A histidine near the C-terminus, the last residue of the CXXCH motif by which c-type cytochromes hold their heme, marks this largely helical site on cytochrome c from Cohaesibacter. The binder is an antibody Fv. Every structure and outcome here is computed by a model, and no binding has been measured.

Target sequence, possibly one domain of the protein: MPLKRSIFFALCLTLSGAALAHQSVKNPAVKARMDGMVTINAAMKNLAQMAKGAAPYQQTTTDSAFKAIIEQSSKVPELFRSRQDDPVSEALPAIWSDFDVFSNKAKALQQAAEKASSAVTDQASLRSAMRAIGVTCKACHDSYRK

Starting Fv: VH: QVQLQQSGPGLVKPSGTLSLTCAVSGASIDLFYDWSWVRQSPGRGLEWIGGIDFIEDTYYSPSLKSRVTMSVDQPKNQFSLHLTSVTAADTAVYYCARVGLRTGYWGQGTLVTVSS VL: DIQLTQSPSSLSVSVGDRVTITCRASQANIKYLAWYQQKPGKAPKLLLYAASSLQSGVPSRFSGSGSGTDFTLTISSLQPEDFATYYCQHSDWKWFFGGGTKVEIK

Predicted starting complex, target first:
């Protein structure tokens, strides 16, 4: 059931599924990493809803979401510095064999979110920023997540 | 992990519209990845049709752009292909896929035959 | 637009043979070349990505090399389950596929 477990915990993350996955995590360092990614994911989903027109553009929601992404991405290098594992972790060993590159990809996300936070004022500028931020998300996940 | 399950009719009349849906499990469709359709016909090989990104911008193969649309049903975690004004040349196996560096997630394929 | 030309278009080979398939791009600066295996009635299966990186679960007898315009897929010792059609693919905002190489039993 590993596929259904991952799917349901990711799906429940939009409501409470991330909490269920993190409640099953035994290693506190791994839990802290996963909690950070849950926060980033929730912020990204809020931004995407406005970018695609599924929700009205609101500056305060946008600013709060970018602030959350900036804060969590800035913590990523320290959260991952020590090699730690857990049966539910999807992190790849390449993170630690290539840690400087991994850290630079986390910094790229932080920088893209900082640039977006100062530049985004409407739906159109949000759409452009989301494409740039999405590139940084894909770059890290393609290299370092199972 | 990520699984893509296709649905839609396998027979379409000439000049009609081909409509296929890809249901995604194991990942949220609105999470930074792009989603794509590819088709394969005997003797023509694999042909990319187009894609849709996580904020629902679409991009299509220039040769098909005038006849193709793609859309997302985010609540159902599904994305769809519509190809209008079909002819026998559009008979093919159609696949959906997740776009990424490691494009290893494909739907099962749907043979669509354009015939009266 | 980029054309990917595979050679040969087909091979007749025996179990245990070393198989080499080439993919030539019409333009340089290919960053993300992938290799797929496809058996009849099945979706393509990713073997290699980024020219030489082996996908998880793919046997080590598969390897990839090349850069610029010339790329190679090698099967060091062909096994019965390796009879299939092989495709190279370049992805950018558009996807480009090679014409395929059918590997058949001799």
């Amino acid at each position: 059931m590993p596929l259904k477990r991952s799917i349901f915990f990711a799906l429940c993350l939009t409501l409470s599924g991330a909490a269920l996955a993190h409640q099953s995590v035994k290693n506190p360092a791994v839990k802290a990493r996963m909690d950070g990614m849950v926060t980033i994911n929730a912020a990204m989903k809020n931004l995407a809803q406005m970018a695609k027109g599924a929700a009205p553009y609101q500056q305060t929601t946008t600013d709060s979401a970018f602030k959350a992404i900036i804060e969590q991405s800035s913590k990523v290098p320290e959260l991952f510095r020590s090699r730690q594992d857990d049966p539910v972790s999807e992190a790849l060993p390449a993170i630690w064999s290539d840690f400087d590159v991994f850290s630079n990809k986390a910094k790229a996300l932080q920088q893209a979110a900082e640039k977006a936070s100062s530049a985004v004022t409407d739906q159109a500028s949000l759409r452009s920023a989301m494409r740039a931020i999405g590139v940084t998300c894909k770059a890290c996940h393609d290299s370092y997540r199972k | 992990q990520v699984q893509l399950q296709q649905s839609g009719p396998g027979l379409v009349k000439p000049s009609g519209t081909l409509s296929l849906t890809c249901a995604v499990s194991g990942a949220s469709i609105d999470l930074f990845y792009d989603w794509s359709w590819v088709r394969q016909s005997p003797g023509r090989g694999l042909e990319w049709i187009g894609g849709i990104d996580f904020i629902e911008d679409t991009y299509y193969s220039p040769s098909l752009k005038s006849r193709v649309t793609m859309s997302v049903d985010q609540p159902k975690n599904q994305f769809s292909l519509h190809l209008t004004s079909v002819t026998a040349a559009d008979t093919a196996v159609y696949y959906c896929a997740r776009v990424g560096l490691r494009t290893g997630y494909w739907g099962q394929g749907t043979l669509v035959t354009v015939s009266s | 637009d980029i054309q990917l030309t595979q050679s040969p278009s087909s091979l007749s080979v025996s179990v245990g043979d070393r198989v080499t398939i080439t993919c030539r791009a019409s333009q340089a600066n290919i960053k993300y070349l992938a290799w797929y295996q496809q058996k009849p009635g099945k979706a393509p299966k990713l073997l290699l990505y980024a020219a030489s990186s082996l996908q998880s679960g793919v046997p080590s007898r598969f390897s990839g090399s090349g850069s610029g315009t010339d790329f190679t897929l090698t099967i060091s010792s062909l096994q019965p389950e390796d009879f299939a059609t092989y495709y190279c693919q370049h992805s950018d905002w558009k996807w480009f596929f090679g014409g395929g190489t059918k590997v058949e039993i001799k």

Numbering is sequential along each chain. Binder residues are marked heavy or light, and unmarked residues are the target's.

At the start, heavy Phe32 lies against that histidine, His141, and against Cys137 and Lys138. Heavy Phe54 and Ile55 cover a mostly nonpolar patch that includes Met44, Ala48, Ala51 and Met130. Around it, heavy Asp30 pairs with Lys45, heavy Asp34 with Lys138, heavy Glu56 with Lys52, and heavy Asp57 with Arg127 and Arg131. Heavy Tyr33 and Leu101 hydrogen-bond to Asp142, and heavy Arg102 to the backbone of Arg145.

Round 1 makes three CDR-H1 swaps, heavy D30F, F32Y and D34P, and comes out ahead in the prediction. Heavy Phe30 trades the Lys45 salt bridge for packing against Met44, Lys45 and Ala48. Heavy Tyr32 keeps the old ring's contacts, adds Met44 and hydrogen-bonds to Asn41. Heavy Pro34 gives up the Lys138 salt bridge and finds no lasting partner. The pose shifts, with heavy Tyr33 settling against Asp142 and heavy Phe54 leaving Ala48. Buried surface may be worth more here than those two ion pairs, though no swap can be credited alone. This becomes the working design.

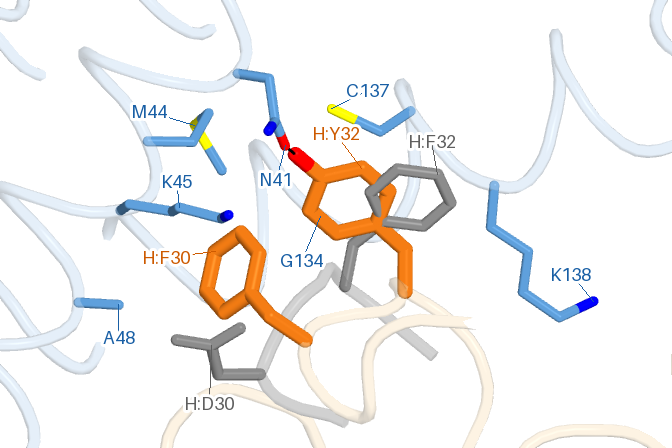
Heavy F32Y and D30F near Asn41, Met44, Lys45 and Cys137, with old side chains gray, new ones orange and target residues blue. Throughout, dashed lines are the polar contacts of just the one model drawn; the text follows the consensus of the predictions, so the two can differ.

Round 2 tries heavy L31S in the same loop, and predicted affinity is higher. The leucine touched Asn41 in the starting design but has no stable contact by now, and neither does the serine. Next door, heavy Tyr33 gains a hydrogen bond to the Asp142 backbone. Direct contacts do not explain the gain, but a small polar residue may let the loop settle better. The swap is kept.

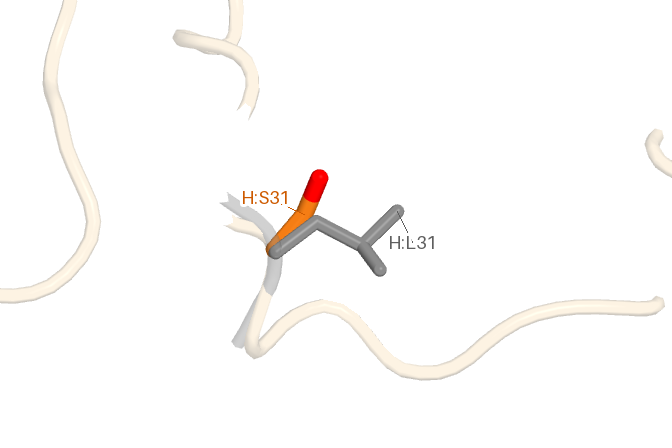
Heavy L31S, with no target residue close enough to draw.

In round 3, heavy Y32L and Y33D together come out behind in the prediction. Heavy Leu32 still meets Cys137, Lys138 and His141 and picks up Leu11, but loses Met44 and the Asn41 hydrogen bond. Heavy Asp33 forms a salt bridge with Lys138, yet puts a negative charge beside Asp142, where the tyrosine packed and made hydrogen bonds. Repulsion and lost contacts plausibly outweigh the new ion pair. Both tyrosines stay.

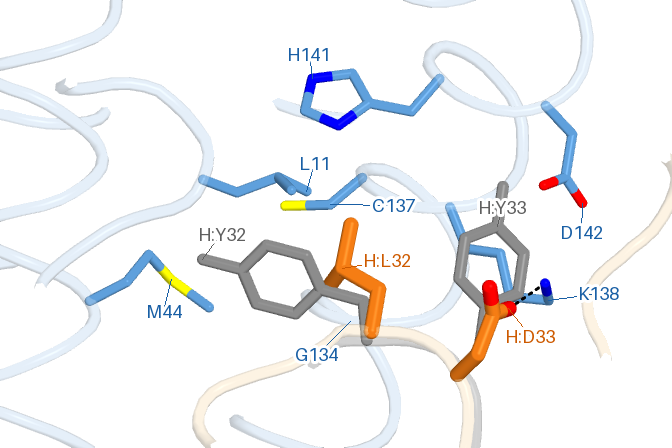
Heavy Y32L and Y33D among Leu11, Cys137, Lys138, His141 and Asp142.

Round 4 adds a hydroxyl in CDR-H2 with heavy F54Y, and predicted affinity is about level. The ring still covers Met44, Met130 and Gly134, now reaches Ala48, and hydrogen-bonds to the backbone of Met130 and Gly134. Those bonds may only repay the cost of taking the hydroxyl out of water. The working design keeps phenylalanine.

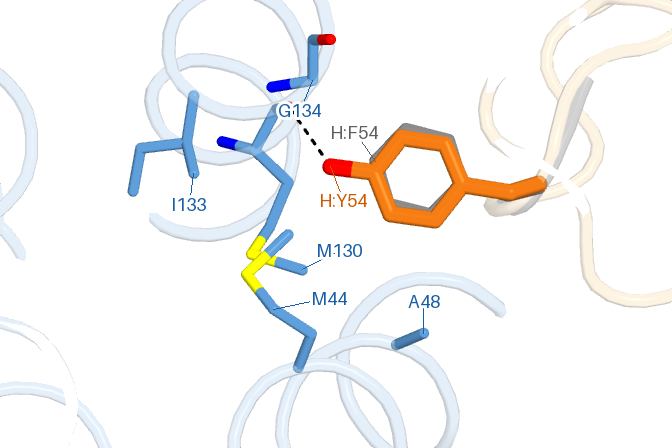
Heavy F54Y beside Met44, Ala48, Met130 and Gly134.

Round 5 combines heavy I55M and D57I in CDR-H2 with heavy L101E in CDR-H3, and predicted affinity is far lower. Heavy Met55 keeps Ala48, Ala51 and Met130 but loses the isoleucine's packing and backbone hydrogen bond with Arg127. Heavy Ile57 merely rests on Arg127, where aspartate paired with both Arg127 and Arg131. Heavy Glu101 retains the leucine's contacts while bringing a like charge up to Asp142. Elsewhere, heavy Tyr59 and Arg102 gain hydrogen bonds to Arg131 and the Ser143 backbone, and heavy Gln74 loses one to Lys52. Poorer charge matching at two places is a likely cause, and all three swaps are dropped.

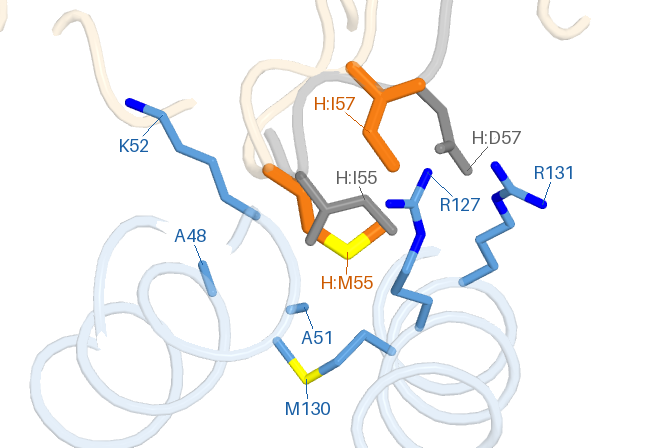
Heavy I55M and D57I near Ala48, Ala51, Arg127, Met130 and Arg131.

With heavy Y32M, Y33L and R102Y, round 6 comes out behind in the prediction. Heavy Met32 holds Met44, Cys137 and His141 but not Asn41 or Lys138, and heavy Leu33 touches only His141. In CDR-H3, heavy Tyr102 leans on Leu92 in place of the arginine's hydrogen bonds to the backbone of Asp142 and Arg145. The pose moves, bringing light Trp93 onto Val135 and Lys138 and drawing heavy Ile55 off Ala51 and Arg127. All three positions lose hydrogen bonds, which the new packing seems unable to replace. None of the swaps is kept.

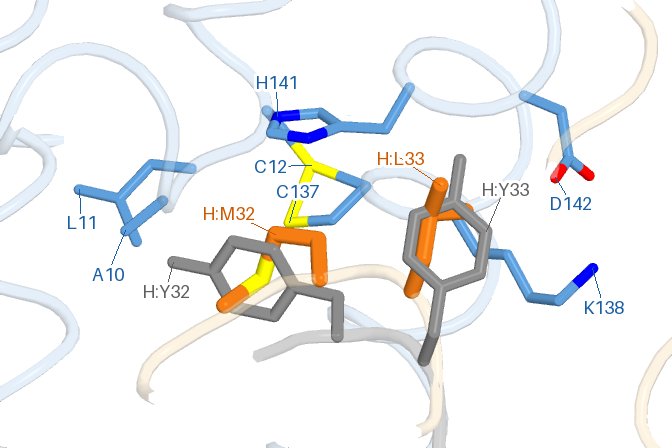
Heavy Y32M and Y33L with Cys137, Lys138, His141, Asp142 and the stretch from Ala10 to Cys12.

Round 7 brings in heavy Y32R, Y33I and I55F, and falls far behind in the prediction. The model cannot place this Fv with confidence, so its contacts are unknown. The swaps remove both tyrosines' hydrogen-bonding rings, introduce a positive charge near Lys138 and add bulk opposite Ala48 and Ala51. Any of these could be responsible, and the working design stands.

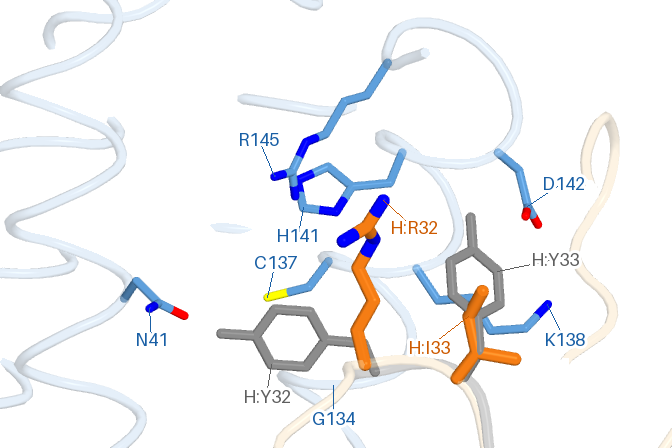
Heavy Y32R and Y33I laid onto the earlier design's pose, near Asn41, Lys138, His141 and Asp142.

Round 8 tests heavy T103S in CDR-H3, leaving predicted affinity essentially unchanged. Neither side chain stays in contact with the target, so the lost methyl group probably has little to do at the interface. Threonine remains.

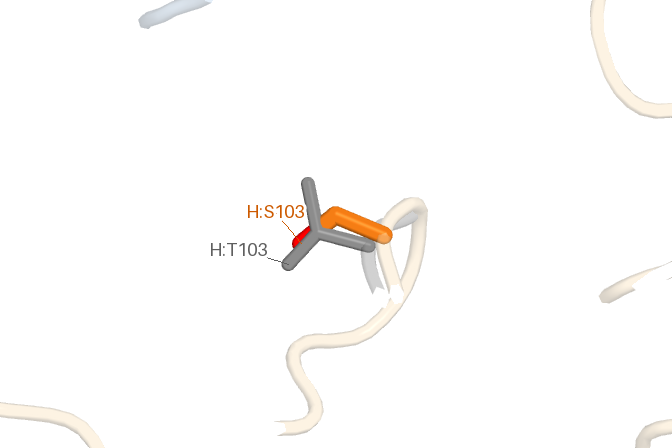
Heavy T103S, with no target residue within drawing range.

For round 9, heavy F30E is paired with heavy R102W, and predicted affinity is much lower. No reliable pose emerges. Glutamate could in principle pair with Lys45, but would be a poor substitute for a ring on Met44 and Ala48. Tryptophan lacks the flexible reach and multiple donors that arginine offers the backbone of Asp142 and Arg145. The two effects cannot be separated, and both swaps are discarded.

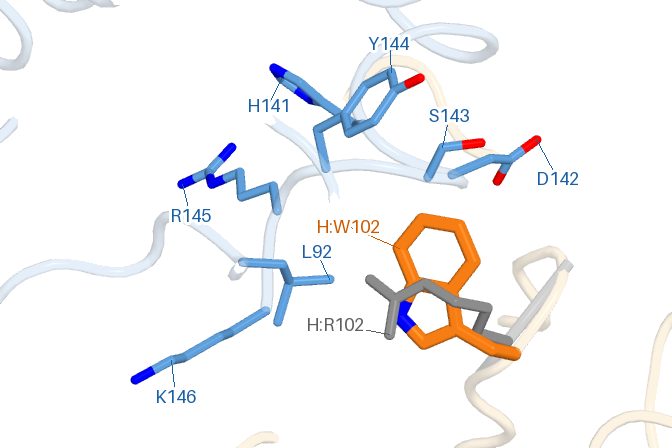
Heavy R102W laid onto the earlier design's pose, near Leu92 and the stretch from His141 to Lys146.

Heavy I55F and R102K make up round 10, which comes out far behind in the prediction. The placement is again too uncertain to read. Phenylalanine may be too large for the isoleucine's seat among Ala48, Ala51, Arg127 and Met130. Lysine keeps the positive charge but lacks the guanidinium group, which can span several backbone carbonyls. Heavy I55F now appears in two large losses, though never alone. The working design is unchanged.

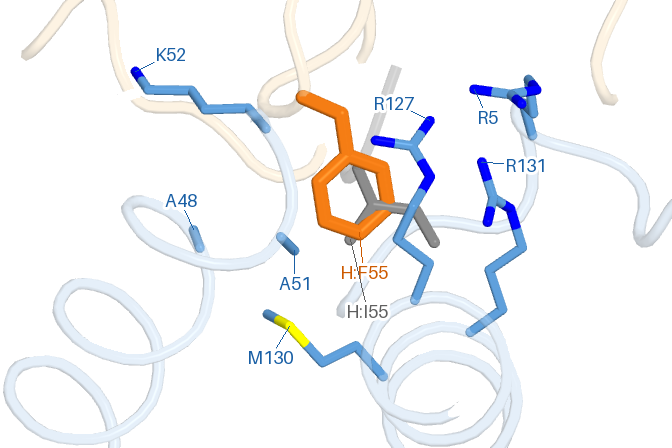
Heavy I55F near Ala48, Ala51, Lys52, Arg127 and Met130.

Round 11 introduces heavy F30E and I55E, and predicted affinity is far lower. There is no trustworthy model of the complex. Both original side chains lie on nonpolar surface, heavy Phe30 at Met44 and Ala48 and heavy Ile55 at Ala48, Ala51 and Met130. Burying carboxylates there is probably costly even with Lys45 and Arg127 nearby. Neither swap goes forward.

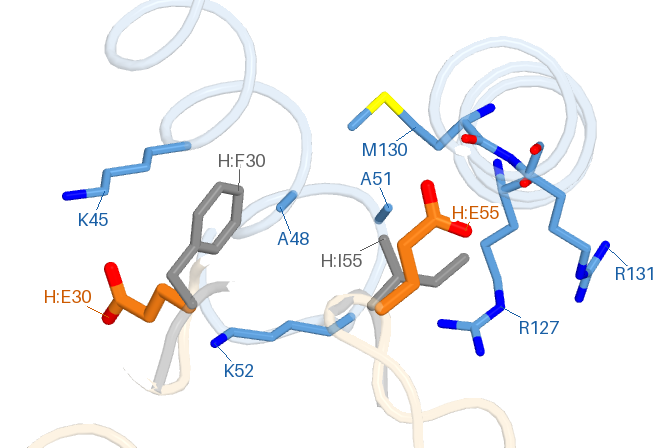
Heavy I55E and F30E laid onto the earlier design's pose, near Lys45, Ala48, Ala51, Arg127 and Met130.

Round 12 changes only heavy Y32H and comes out behind in the prediction. In a shifted pose, the histidine keeps Cys137 and His141 and touches Leu13, but gives up Asn41, Met44 and Lys138. Heavy Tyr33 also loses its bond to the Asp142 backbone. A smaller, more polar ring may offer too little hydrophobic surface for this spot. Tyrosine is retained.

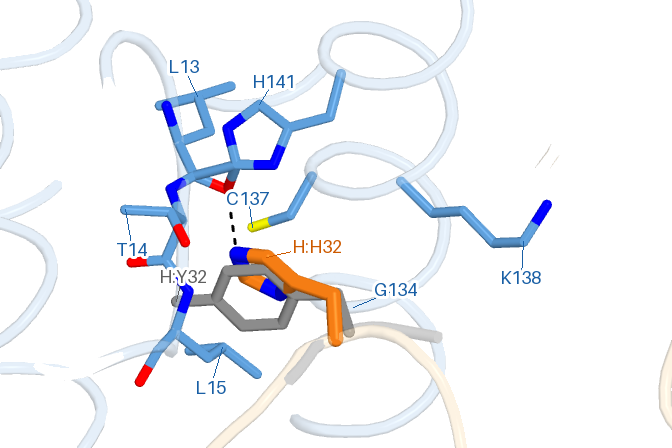
Heavy Y32H near Leu13, Cys137, Lys138 and His141.

In round 13, heavy D57E lengthens a CDR-H2 acid, and predicted affinity holds about steady. Glutamate forms the same salt bridges with Arg127 and Arg131, whose long side chains can presumably adjust to either length. The working design stays with aspartate.

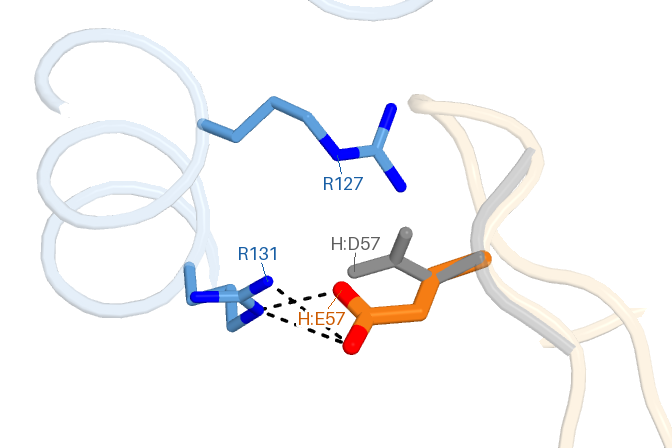
Heavy D57E facing Arg127 and Arg131.

Round 14 makes the single swap heavy F54S, and predicted affinity is much lower. Serine only grazes Ala48, leaving behind the ring's contacts with Met44, Met130 and Gly134, and heavy Tyr32 loses Met44 too. Glycine has no side chain, so Gly134 likely leaves a hollow that phenylalanine or tyrosine can fill and serine cannot. The ring stays.

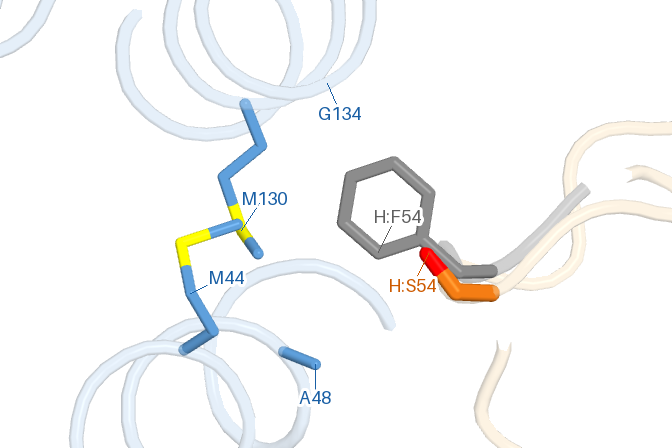
Heavy F54S with Met44, Ala48, Met130 and Gly134.

Round 15 puts heavy G100E and L101V into CDR-H3 and comes out ahead in the prediction. Where glycine only brushed Asp142, heavy Glu100 makes a salt bridge with Arg145. Heavy Val101 still packs against Asp142, without the earlier backbone hydrogen bond. Heavy Arg102 gains Leu92 and a bond to the His141 backbone, and heavy Tyr33 reaches His141, while heavy Tyr32 lets go of Lys138. Unlike the glutamate at heavy 101 in round 5, this one finds a positive partner, which may help, although the valine's share is unknown. Both swaps join the working design.

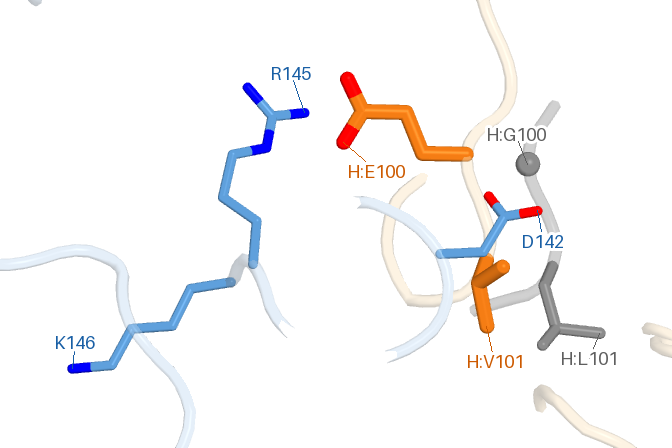
Heavy L101V and G100E beside Asp142, Arg145 and Lys146.

Round 16 tries heavy Y32I and finishes roughly even in the prediction. The pose shifts, and isoleucine packs on Gly134, Cys137 and Lys138 instead of Met44, Cys137 and His141, with no bond to Asn41. Heavy Tyr33 loses its packing on His141 and Asp142, and heavy Glu100 its salt bridge. The contacts do not explain why this costs so little, but the result suggests that neither the tyrosine nor that salt bridge is indispensable. The swap is not adopted.

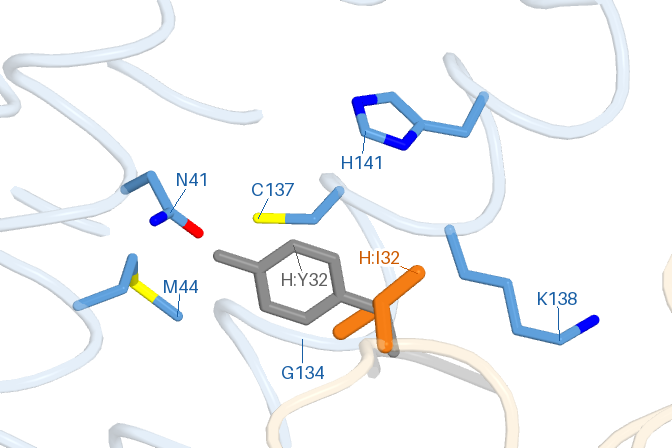
Heavy Y32I near Asn41, Met44, Gly134, Cys137, Lys138 and His141.

The best design is the one from round 15, carrying heavy D30F, L31S, F32Y, D34P, G100E and L101V. Its predicted affinity is far higher than the starting Fv's, and its interface is modelled with confidence.

Final Fv: VH: QVQLQQSGPGLVKPSGTLSLTCAVSGASIFSYYPWSWVRQSPGRGLEWIGGIDFIEDTYYSPSLKSRVTMSVDQPKNQFSLHLTSVTAADTAVYYCARVEVRTGYWGQGTLVTVSS VL: DIQLTQSPSSLSVSVGDRVTITCRASQANIKYLAWYQQKPGKAPKLLLYAASSLQSGVPSRFSGSGSGTDFTLTISSLQPEDFATYYCQHSDWKWFFGGGTKVEIK

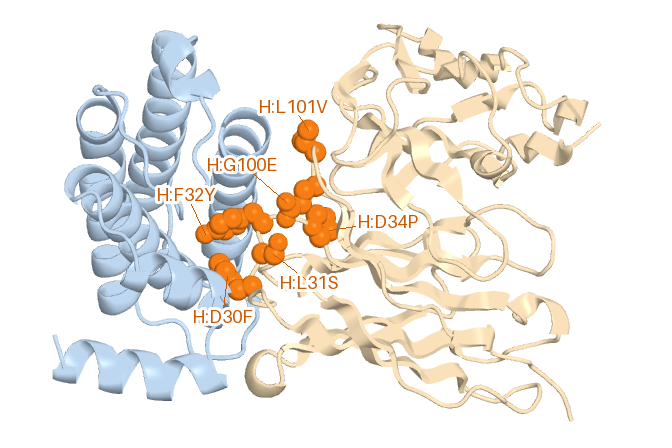
The whole final complex, with the target pale blue, the binder pale orange and side chains that differ from the start as orange spheres.

The predictions favor a hydrophobic core over Met44, Ala48, Ala51, Met130 and Gly134. The clearest need is an aromatic ring at heavy 54, either phenylalanine or tyrosine. Heavy Phe30 and Ile55 flank it in the best design, though neither was changed alone. Against Cys137, heavy 32 does comparably with tyrosine or isoleucine and less well with histidine, while heavy 31 prefers serine to leucine.

Around that core, the favored design matches charges and hydrogen bonds. Heavy 57 takes either acid opposite Arg127 and Arg131, heavy Glu56 pairs with Lys52, heavy Glu100 with Arg145, and light Asp92 with Lys138. Heavy Tyr33 holds Asp142, and heavy Arg102 bonds to the backbone of His141, Asp142 and Arg145.

The predictions argue most directly against shrinking heavy 54 to serine. On evidence from combined swaps only, they also discourage glutamate at heavy 30, phenylalanine or glutamate at heavy 55, acids beside Asp142 at heavy 33 or 101, removing the charge at heavy 57, and replacing heavy Tyr33 or Arg102.